# A nanobody on the cysteine loops of flavorubredoxin

## The target's loops and the binder's three CDRs

The surface covered here is a group of loops, rich in cysteine, on the anaerobic nitric oxide reductase flavorubredoxin from Clostridiaceae. The chain shown may be a single domain of that protein; rubredoxin-like domains typically hold an iron atom with four cysteines. The binder is a nanobody, a single antibody domain that makes contact mainly through three loops, CDR1 to CDR3. Both the structures and the verdicts on binding were computed, read from how a model scored each interface, and nothing was measured.

Target: MDPAGYEVVPEAPSPIPSESATPMNTEMPTYVCTVCGYVYDPVAGDPDNGVDPGTPWEEVPSDWTCPLCGVGKDQFEQN

Starting nanobody: QVQLQESGGGLVQAGGSLRLSCAASGNTSSIKNMGWYRQAPGKEREFVAAIDKRGITGYADSVKGRFTISRDNAKNTVYLQMNSLKPEDTAVYYCASDARKYWGQGTQVTVSS

Folding the sequences together gives this model.
């Protein structure tokens, strides 16, 4: 059954099935367009304009514009 | 190619209401959003309101609570209901699609005091 003496158990079970611990689901703040009120949600992205779901604000291209009103990223503020 | 045609502009007294319409034609299945901009004489064209395919809306602060954008998907038409109008709302109102990519020719709205 079990080995004798000092057993070295496998390393502590990793929380591999912790989907809620994925590092991107709570660490990506939203940004709001100060001109029109559009909210950039990194979880949803802006896939119709080439920004995939899961894209943090910092990785949104600098030439991306608000899909509702067309202003640049410099008109957005973190929520 | 997308073509946009505004209608519904005119003269209205301060405190009154007006409803603008914008009908889209051409390759309308490619439209991602539609919206309204306005330009008063001697000023830059400014954003007023927009609505996307999911019905998410955005408004300029100067019109929030007074203007409502809506759309009729079957007609490829958006509407701008403008209530509690003020003389500073006087402008040419332009329909646009895809956030300033396609433009209509504009419709004049004049709000008299």
């Amino acid at each position: 059954m079990d080995p004798a003496g000092y057993e070295v158990v496998p390393e502590a079970p990793s929380p591999i099935p912790s989907e809620s611990a994925t590092p991107m689901n709570t660490e990506m703040p939203t940004y709001v367009c100060t001109v029109c009120g559009y909210v950039y949600d990194p979880v949803a992205g802006d896939p119709d304009n080439g920004v995939d779901p899961g894209t943090p604000w910092e990785e949104v291209p600098s030439d991306w514009t608000c899909p509702l009103c067309g202003v640049g990223k410099d008109q957005f503020e973190q929520n | 190619q997308v073509q946009l045609q505004e209608s519904g502009g005119g003269l209205v007294q301060a405190g009154g209401s007006l409803r603008l319409s914008c009908a889209a034609s051409g390759n309308t299945s490619s439209i991602k959003n539609m919206g309204w901009y306005r330009q008063a004489p001697g000023k830059e064209r400014e954003f007023v309101a927009a609505i996307d395919k999911r019905g998410i809306t955005g408004y300029a602060d100067s019109v929030k609570g007074r203007f409502t954008i809506s759309r009729d998907n079957a007609k490829n038409t958006v509407y701008l209901q403008m209530n509690s109008l003020k003389p500073e709302d006087t402008a040419v109102y332009y329909c646009a699609s895809d956030a300033r990519k396609y433009w209509g020719q504009g419709t004049q709205v004049t709000v008299s005091s």

Residues are numbered sequentially along each chain, not by an antibody scheme.

Two stretches of the target formed the site: Val35 and Cys36 on one side, and Cys66 to Gly70 on the other, with Asp48 and Asn49 at the edge. In the starting model, the binder's Lys32 (CDR1) hydrogen-bonded to the backbone of Asp48 and to Asn49, and its neighbor Asn33 to the backbone of Pro67. From CDR2, Ala50 and Asp52 lay against the target's Leu68, while Tyr59 paired backbone to backbone with Cys36. The framework residue Phe47 covered Val35, Cys36 and Cys69. Tyr37, also framework, hydrogen-bonded to the backbone of Cys69, and Ala99 (CDR3) sat against that same cysteine.

## CDR1 and CDR2 over Pro67 and Leu68

Trial 1 made the mutation N33S in CDR1, and the design became more likely to bind, by the model. Asn33 had hydrogen-bonded to the backbone of the target's Pro67, and Ser33 kept that bond with a shorter side chain. The smaller size may have suited the spot, though the contacts alone don't show it. N33S entered the working design.

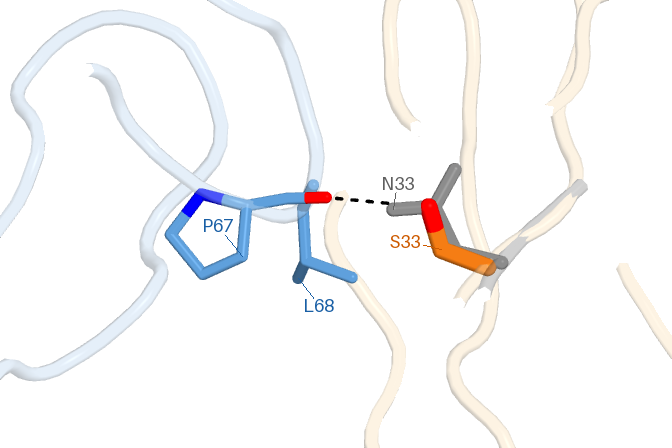
Close-up of N33S, with the old side chain in gray, the new one in orange and the target's Pro67 and Leu68 in blue. Here and below, any dashes link polar atoms that lie close in one sampled model; some don't hold up in repeat predictions, and the text doesn't count them.

Trial 2 tested I51F in CDR2, which the model judged less likely to bind than the working design. Both Ile51 and Phe51 made only slight contact with the target's Leu68, so the contacts give no clear reason. The added bulk of the aromatic ring may have been unwelcome. Ile51 stayed.

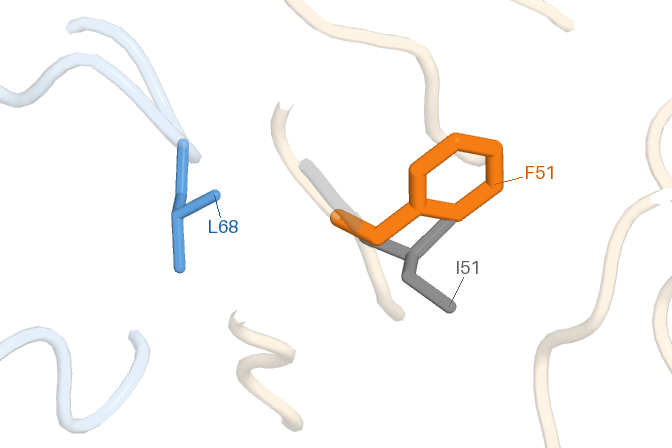
Close-up of I51F beside the target's Leu68.

Trial 3 returned to CDR1 with S33G, and the result was less likely to bind, by the model. Glycine has no side chain to hydrogen-bond with, and the link to the backbone of Pro67 disappeared. That loss probably explains the drop. The working design kept Ser33.

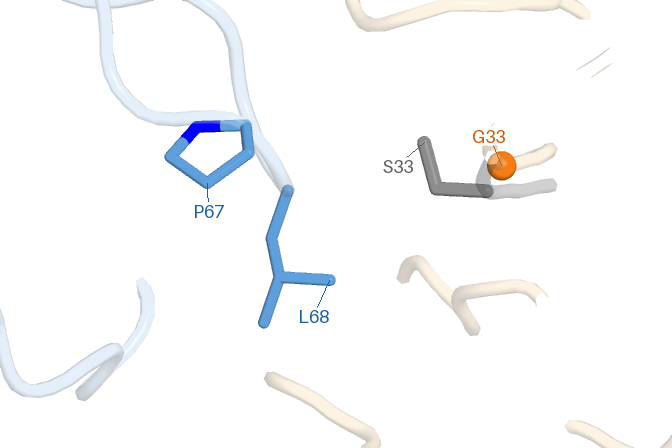
Close-up of S33G beside the target's Pro67 and Leu68.

## CDR3 at Cys69, CDR2 near Asp48

Trial 4 made R100L in CDR3; by the model, the variant was less likely to bind. Arg100 had hydrogen-bonded to the backbone of the target's Cys69, whereas Leu100 found no steady partner. A greasy side chain left without a contact may have been part of the cost. Arg100 remained in place.

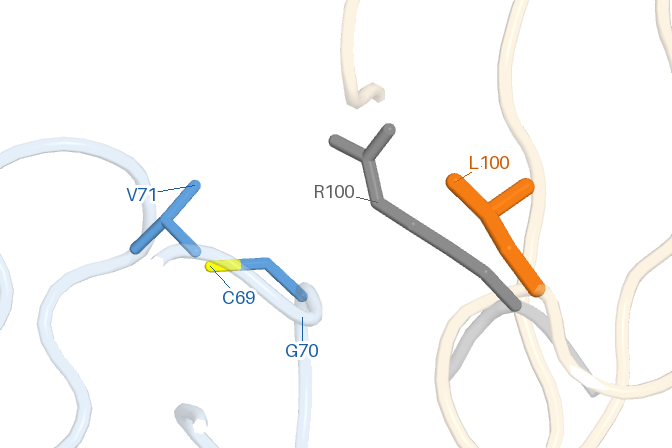
Close-up of R100L beside the target's Cys69, Gly70 and Val71.

Trial 5 replaced an arginine in CDR2 with R54H, and the model rated the design more likely to bind. Arg54 had only brushed the target's Tyr38; His54 made an equally light contact with Asp48 instead. Contacts this faint explain little, although a polar, smaller side chain near an acidic residue is plausible chemistry. R54H joined N33S in the working design.

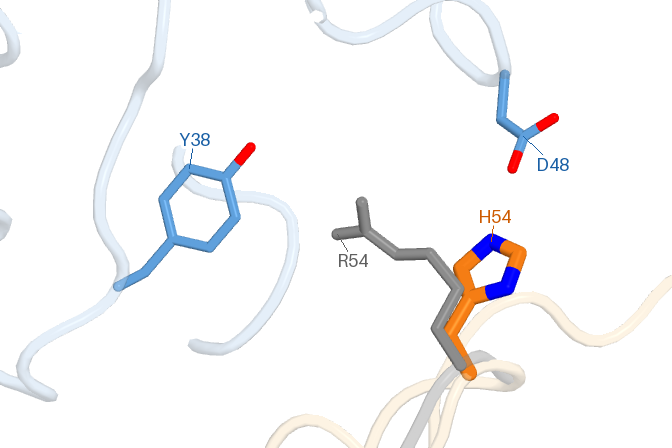
Close-up of R54H beside the target's Tyr38 and Asp48.

## Ser33 and Asp52 around Leu68

Trial 6 brought S33Y to CDR1, and this design was far less likely to bind, by the model. Ser33 had held the backbone of the target's Pro67. With Tyr33 the model could not place the complex with confidence, so no new contacts can be read. The likeliest reason is size: a large ring replaced one of the smallest side chains. Ser33 was retained.

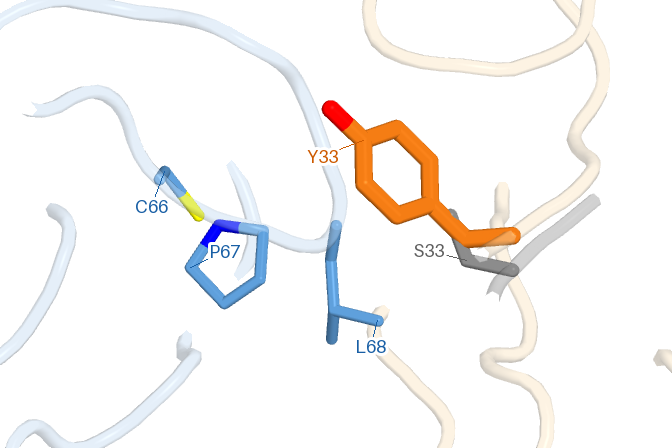
Close-up of S33Y beside the target's Cys66, Pro67 and Leu68.

Trial 7 tried D52V in CDR2, a change the model scored as far less likely to bind. Asp52 had rested against the target's Leu68, and the valine variant, too, had no trustworthy placement. Valine is close to aspartate in size but carries no charge, so the lost charge and polarity may have mattered more than any greasy contact with Leu68. Asp52 stayed.

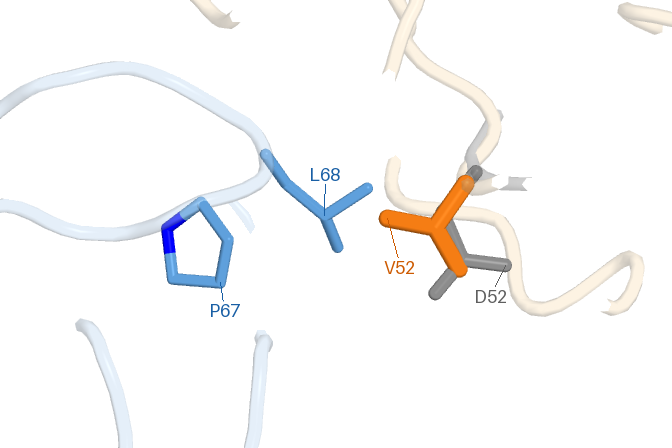
Close-up of D52V beside the target's Pro67 and Leu68.

## Position 100 and Lys32 at the edges of the site

Trial 8 put R100K into CDR3, and the variant was about as likely to bind as the working design, by the model. Lys100 gave up the hydrogen bond to the backbone of the target's Cys69 and lay against Gly70 instead. The positive charge was the same, which may be why so little changed. The working design kept Arg100.

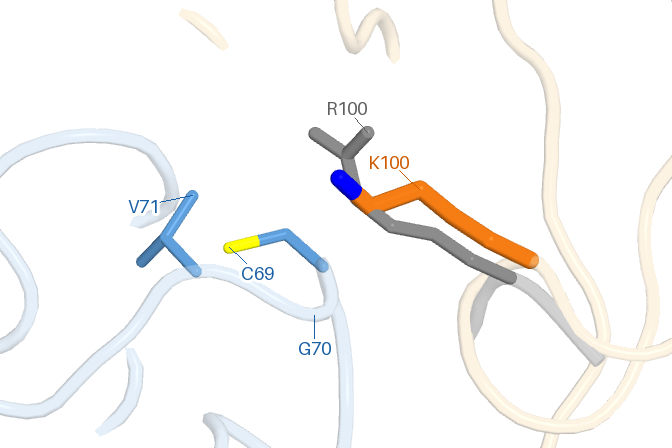
Close-up of R100K beside the target's Cys69, Gly70 and Val71.

Trial 9 made K32S in CDR1, leaving the design less likely to bind, by the model. Lys32 had hydrogen-bonded to the backbone of the target's Asp48, rested against that residue and hydrogen-bonded to Asn49. Ser32 held none of these. The loss of a long, positively charged side chain beside an acidic residue fits the result. Lys32 was kept.

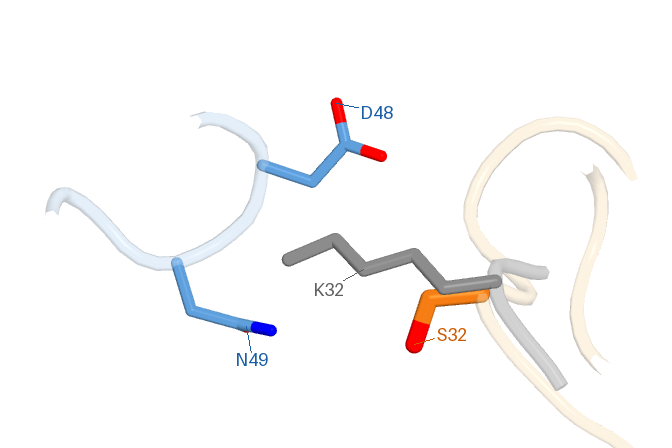
Close-up of K32S beside the target's Asp48 and Asn49.

Trial 10 tested R100G in CDR3, and the model found it more likely to bind. The hydrogen bond from Arg100 to the backbone of the target's Cys69 was lost, and Gly100 made no steady contact of its own. Elsewhere, the binder's His54 now hydrogen-bonded to Asp48. That gain may have helped, but the contacts at position 100 itself don't account for the improvement. Since Leu100 had also lost the bond and fared worse, the missing bond cannot be the whole story for either. R100G was carried forward, alongside N33S and R54H.

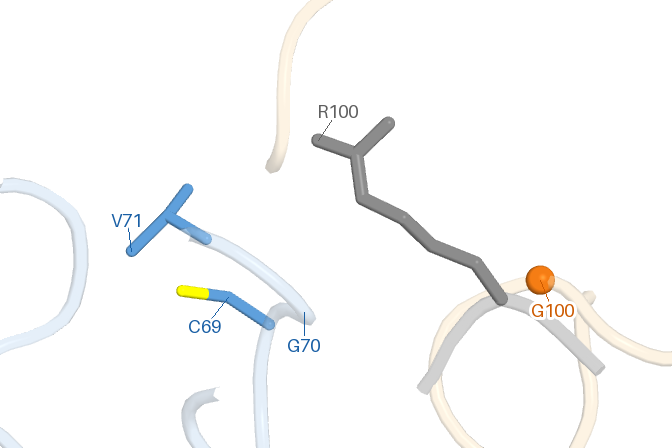
Close-up of R100G beside the target's Cys69, Gly70 and Val71.

## CDR2 beside Tyr38, CDR1 beside Pro67

Trial 11 made I56F in CDR2, and the outcome was a design less likely to bind, by the model. Ile56 had touched the target's Leu68 only lightly, while Phe56 lay firmly against both Tyr38 and Leu68. At the same time, the bond between the binder's His54 and Asp48 vanished, which may have outweighed the added greasy contact. Ile56 stayed.

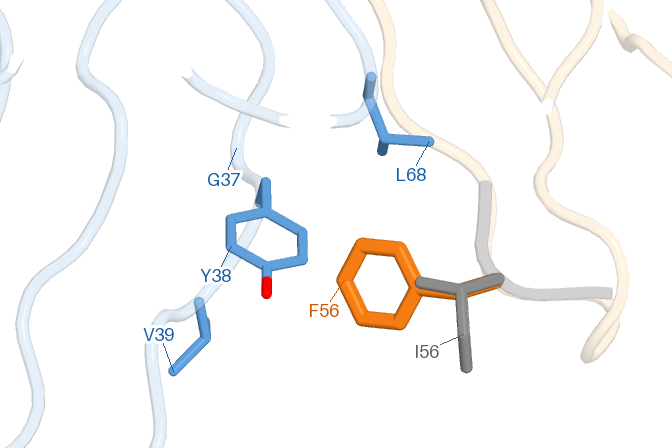
Close-up of I56F beside the target's Gly37, Tyr38, Val39 and Leu68.

Trial 12 put asparagine back into CDR1 with S33N, and the model again considered it less likely to bind than serine. Both side chains hydrogen-bonded to the backbone of the target's Pro67, so the listed contacts don't separate them. The smaller size of serine remains a reasonable guess. Ser33 held its place.

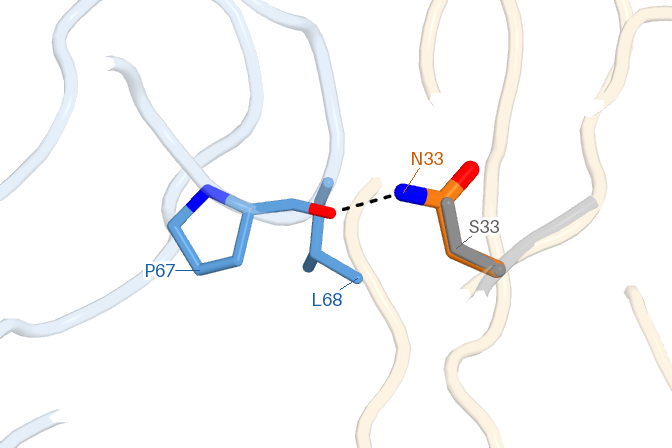
Close-up of S33N beside the target's Pro67 and Leu68.

## The backbone pairing at Cys36

Trial 13 changed the end of CDR2 with Y59M, and binding was about as likely as before, by the model. Tyr59 and Met59 both paired backbone to backbone with the target's Cys36. Because that contact does not rely on the side chain, the swap probably cost little. The working design was left as it was.

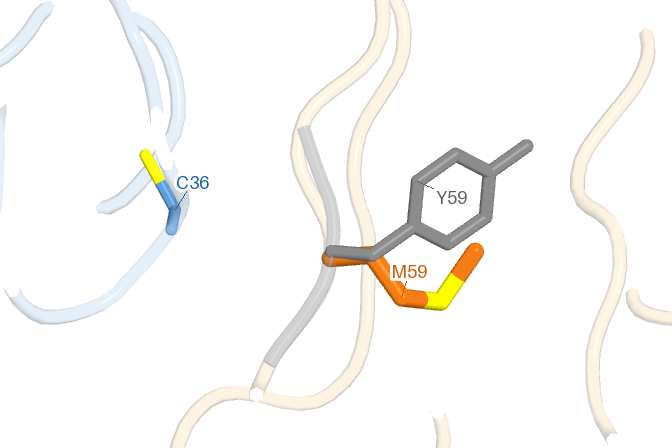
Close-up of Y59M beside the target's Cys36.

Trial 14 placed proline at the same position, Y59P, and the design was far less likely to bind, by the model. The backbone pairing with the target's Cys36 was gone, leaving only light contact with Val35 and Cys36. Proline's ring closes onto its own backbone and limits its hydrogen bonding, which likely explains the loss. Tyr59 remained.

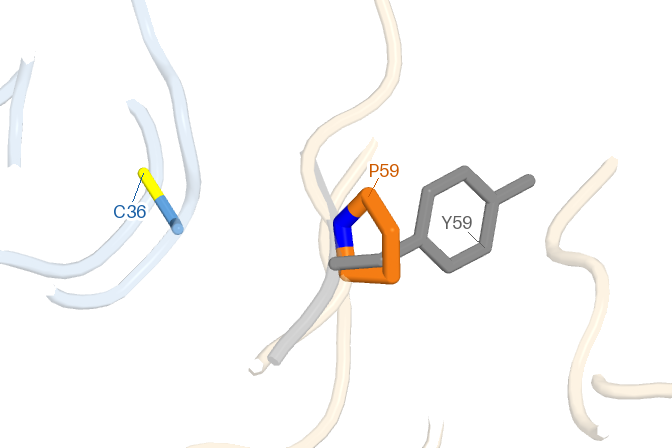
Close-up of Y59P beside the target's Cys36.

## CDR2 from Leu68 to Asp48

Trial 15 made I51Y, and the model called the variant far less likely to bind. As with Ile51, the contact of Tyr51 with the target's Leu68 was slight, so the contacts again fail to explain the result. A bulky ring may simply not fit here. Ile51 stayed.

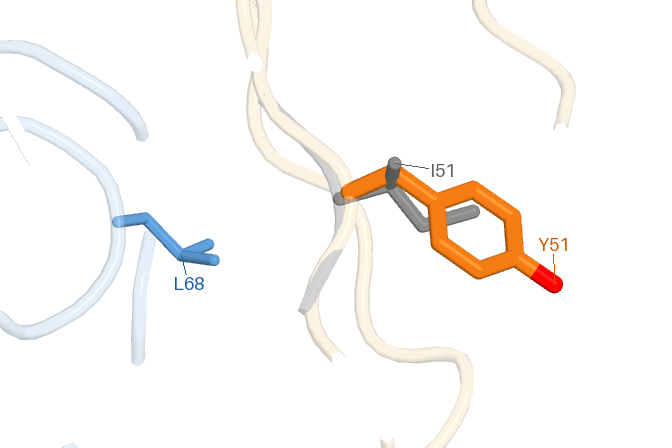
Close-up of I51Y beside the target's Leu68.

Trial 16 introduced G58W, which was far less likely to bind, by the model. Gly58 had lightly met the target's Cys36 and Leu68; the tryptophan variant could not be placed reliably. Exchanging the smallest residue for the largest probably crowded the interface. Gly58 was kept.

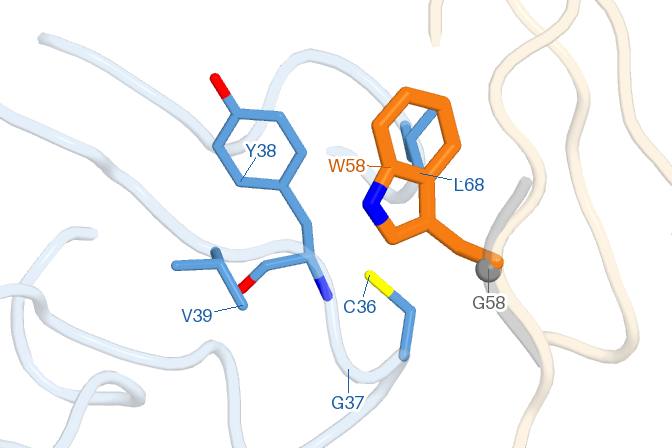
Close-up of G58W, with the variant laid onto the earlier design's pose, beside the target's Cys36, Gly37, Tyr38, Val39 and Leu68.

Trial 17 tested K53R, and the model saw the two designs as about equally likely to bind. Lys53 formed a salt bridge with the target's Asp48, and Arg53 formed one too. Keeping the positive charge probably kept the interaction. Lys53 stayed in the working design.

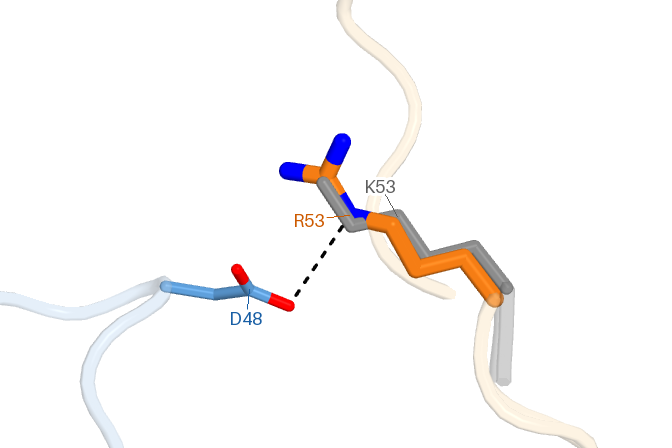
Close-up of K53R beside the target's Asp48.

Trial 18 made I56R, and the change was less likely to bind, by the model. Ile56 had only grazed the target's Leu68, and Arg56 reached Tyr38 as well, but just as lightly. A longer, charged side chain seems to have gained nothing in return for its size. Ile56 was retained.

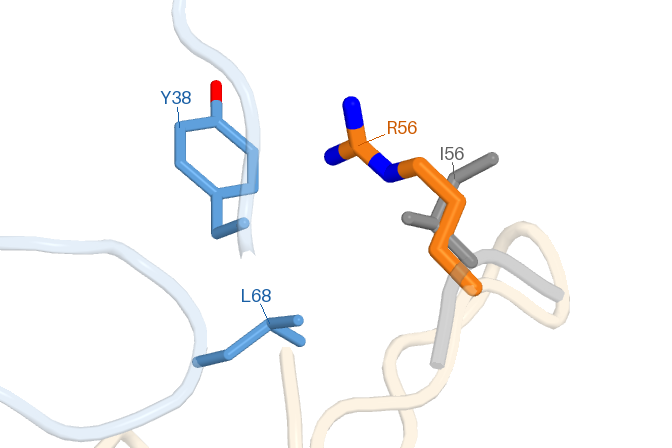
Close-up of I56R beside the target's Tyr38 and Leu68.

## The finished interface

The best design was therefore the one reached in trial 10, the starting nanobody with N33S/R54H/R100G. The model rated it far more likely to bind than the start, with moderate confidence in the interface.

Final nanobody: QVQLQESGGGLVQAGGSLRLSCAASGNTSSIKSMGWYRQAPGKEREFVAAIDKHGITGYADSVKGRFTISRDNAKNTVYLQMNSLKPEDTAVYYCASDAGKYWGQGTQVTVSS

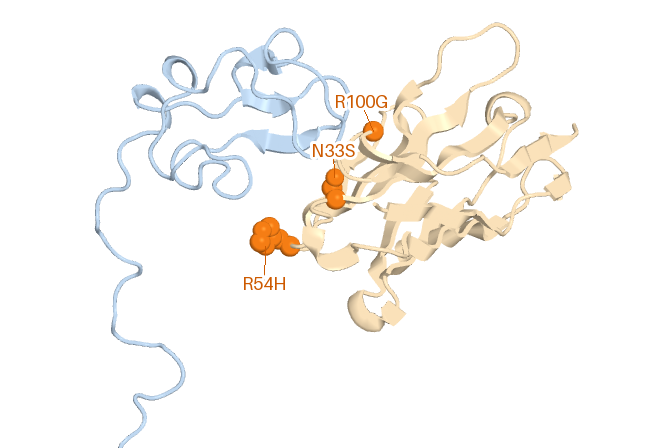
The whole final complex, with the target in pale blue, the binder in pale orange and the side chains that differ from the start as orange spheres.

## What this target wants from a binder

The predictions favor positive charge and polarity facing the target's Asp48. Lysine served at position 32, where serine fell short, and either lysine or arginine served at 53. Histidine was preferred to arginine at 54, though its hydrogen bond to Asp48 appeared only once Gly100 was present.

Near Pro67, position 33 favored a small side chain that can hydrogen-bond: serine did better than glycine, asparagine or tyrosine. Around Leu68, the predictions favored keeping Asp52 over valine, and keeping Ile51 and Gly58 over bulky aromatics. At position 56, neither phenylalanine nor arginine improved on isoleucine, even where contact increased.

Beside Cys36, position 59 needed its backbone free to pair; tyrosine and methionine both allowed this, and proline did not. At position 100, glycine was favored, lysine matched arginine, and leucine was worse, for reasons the contacts leave open. Ala50, Ala99, Tyr37 and Phe47 also lined the modelled interface, but they were never varied, so their importance remains untested.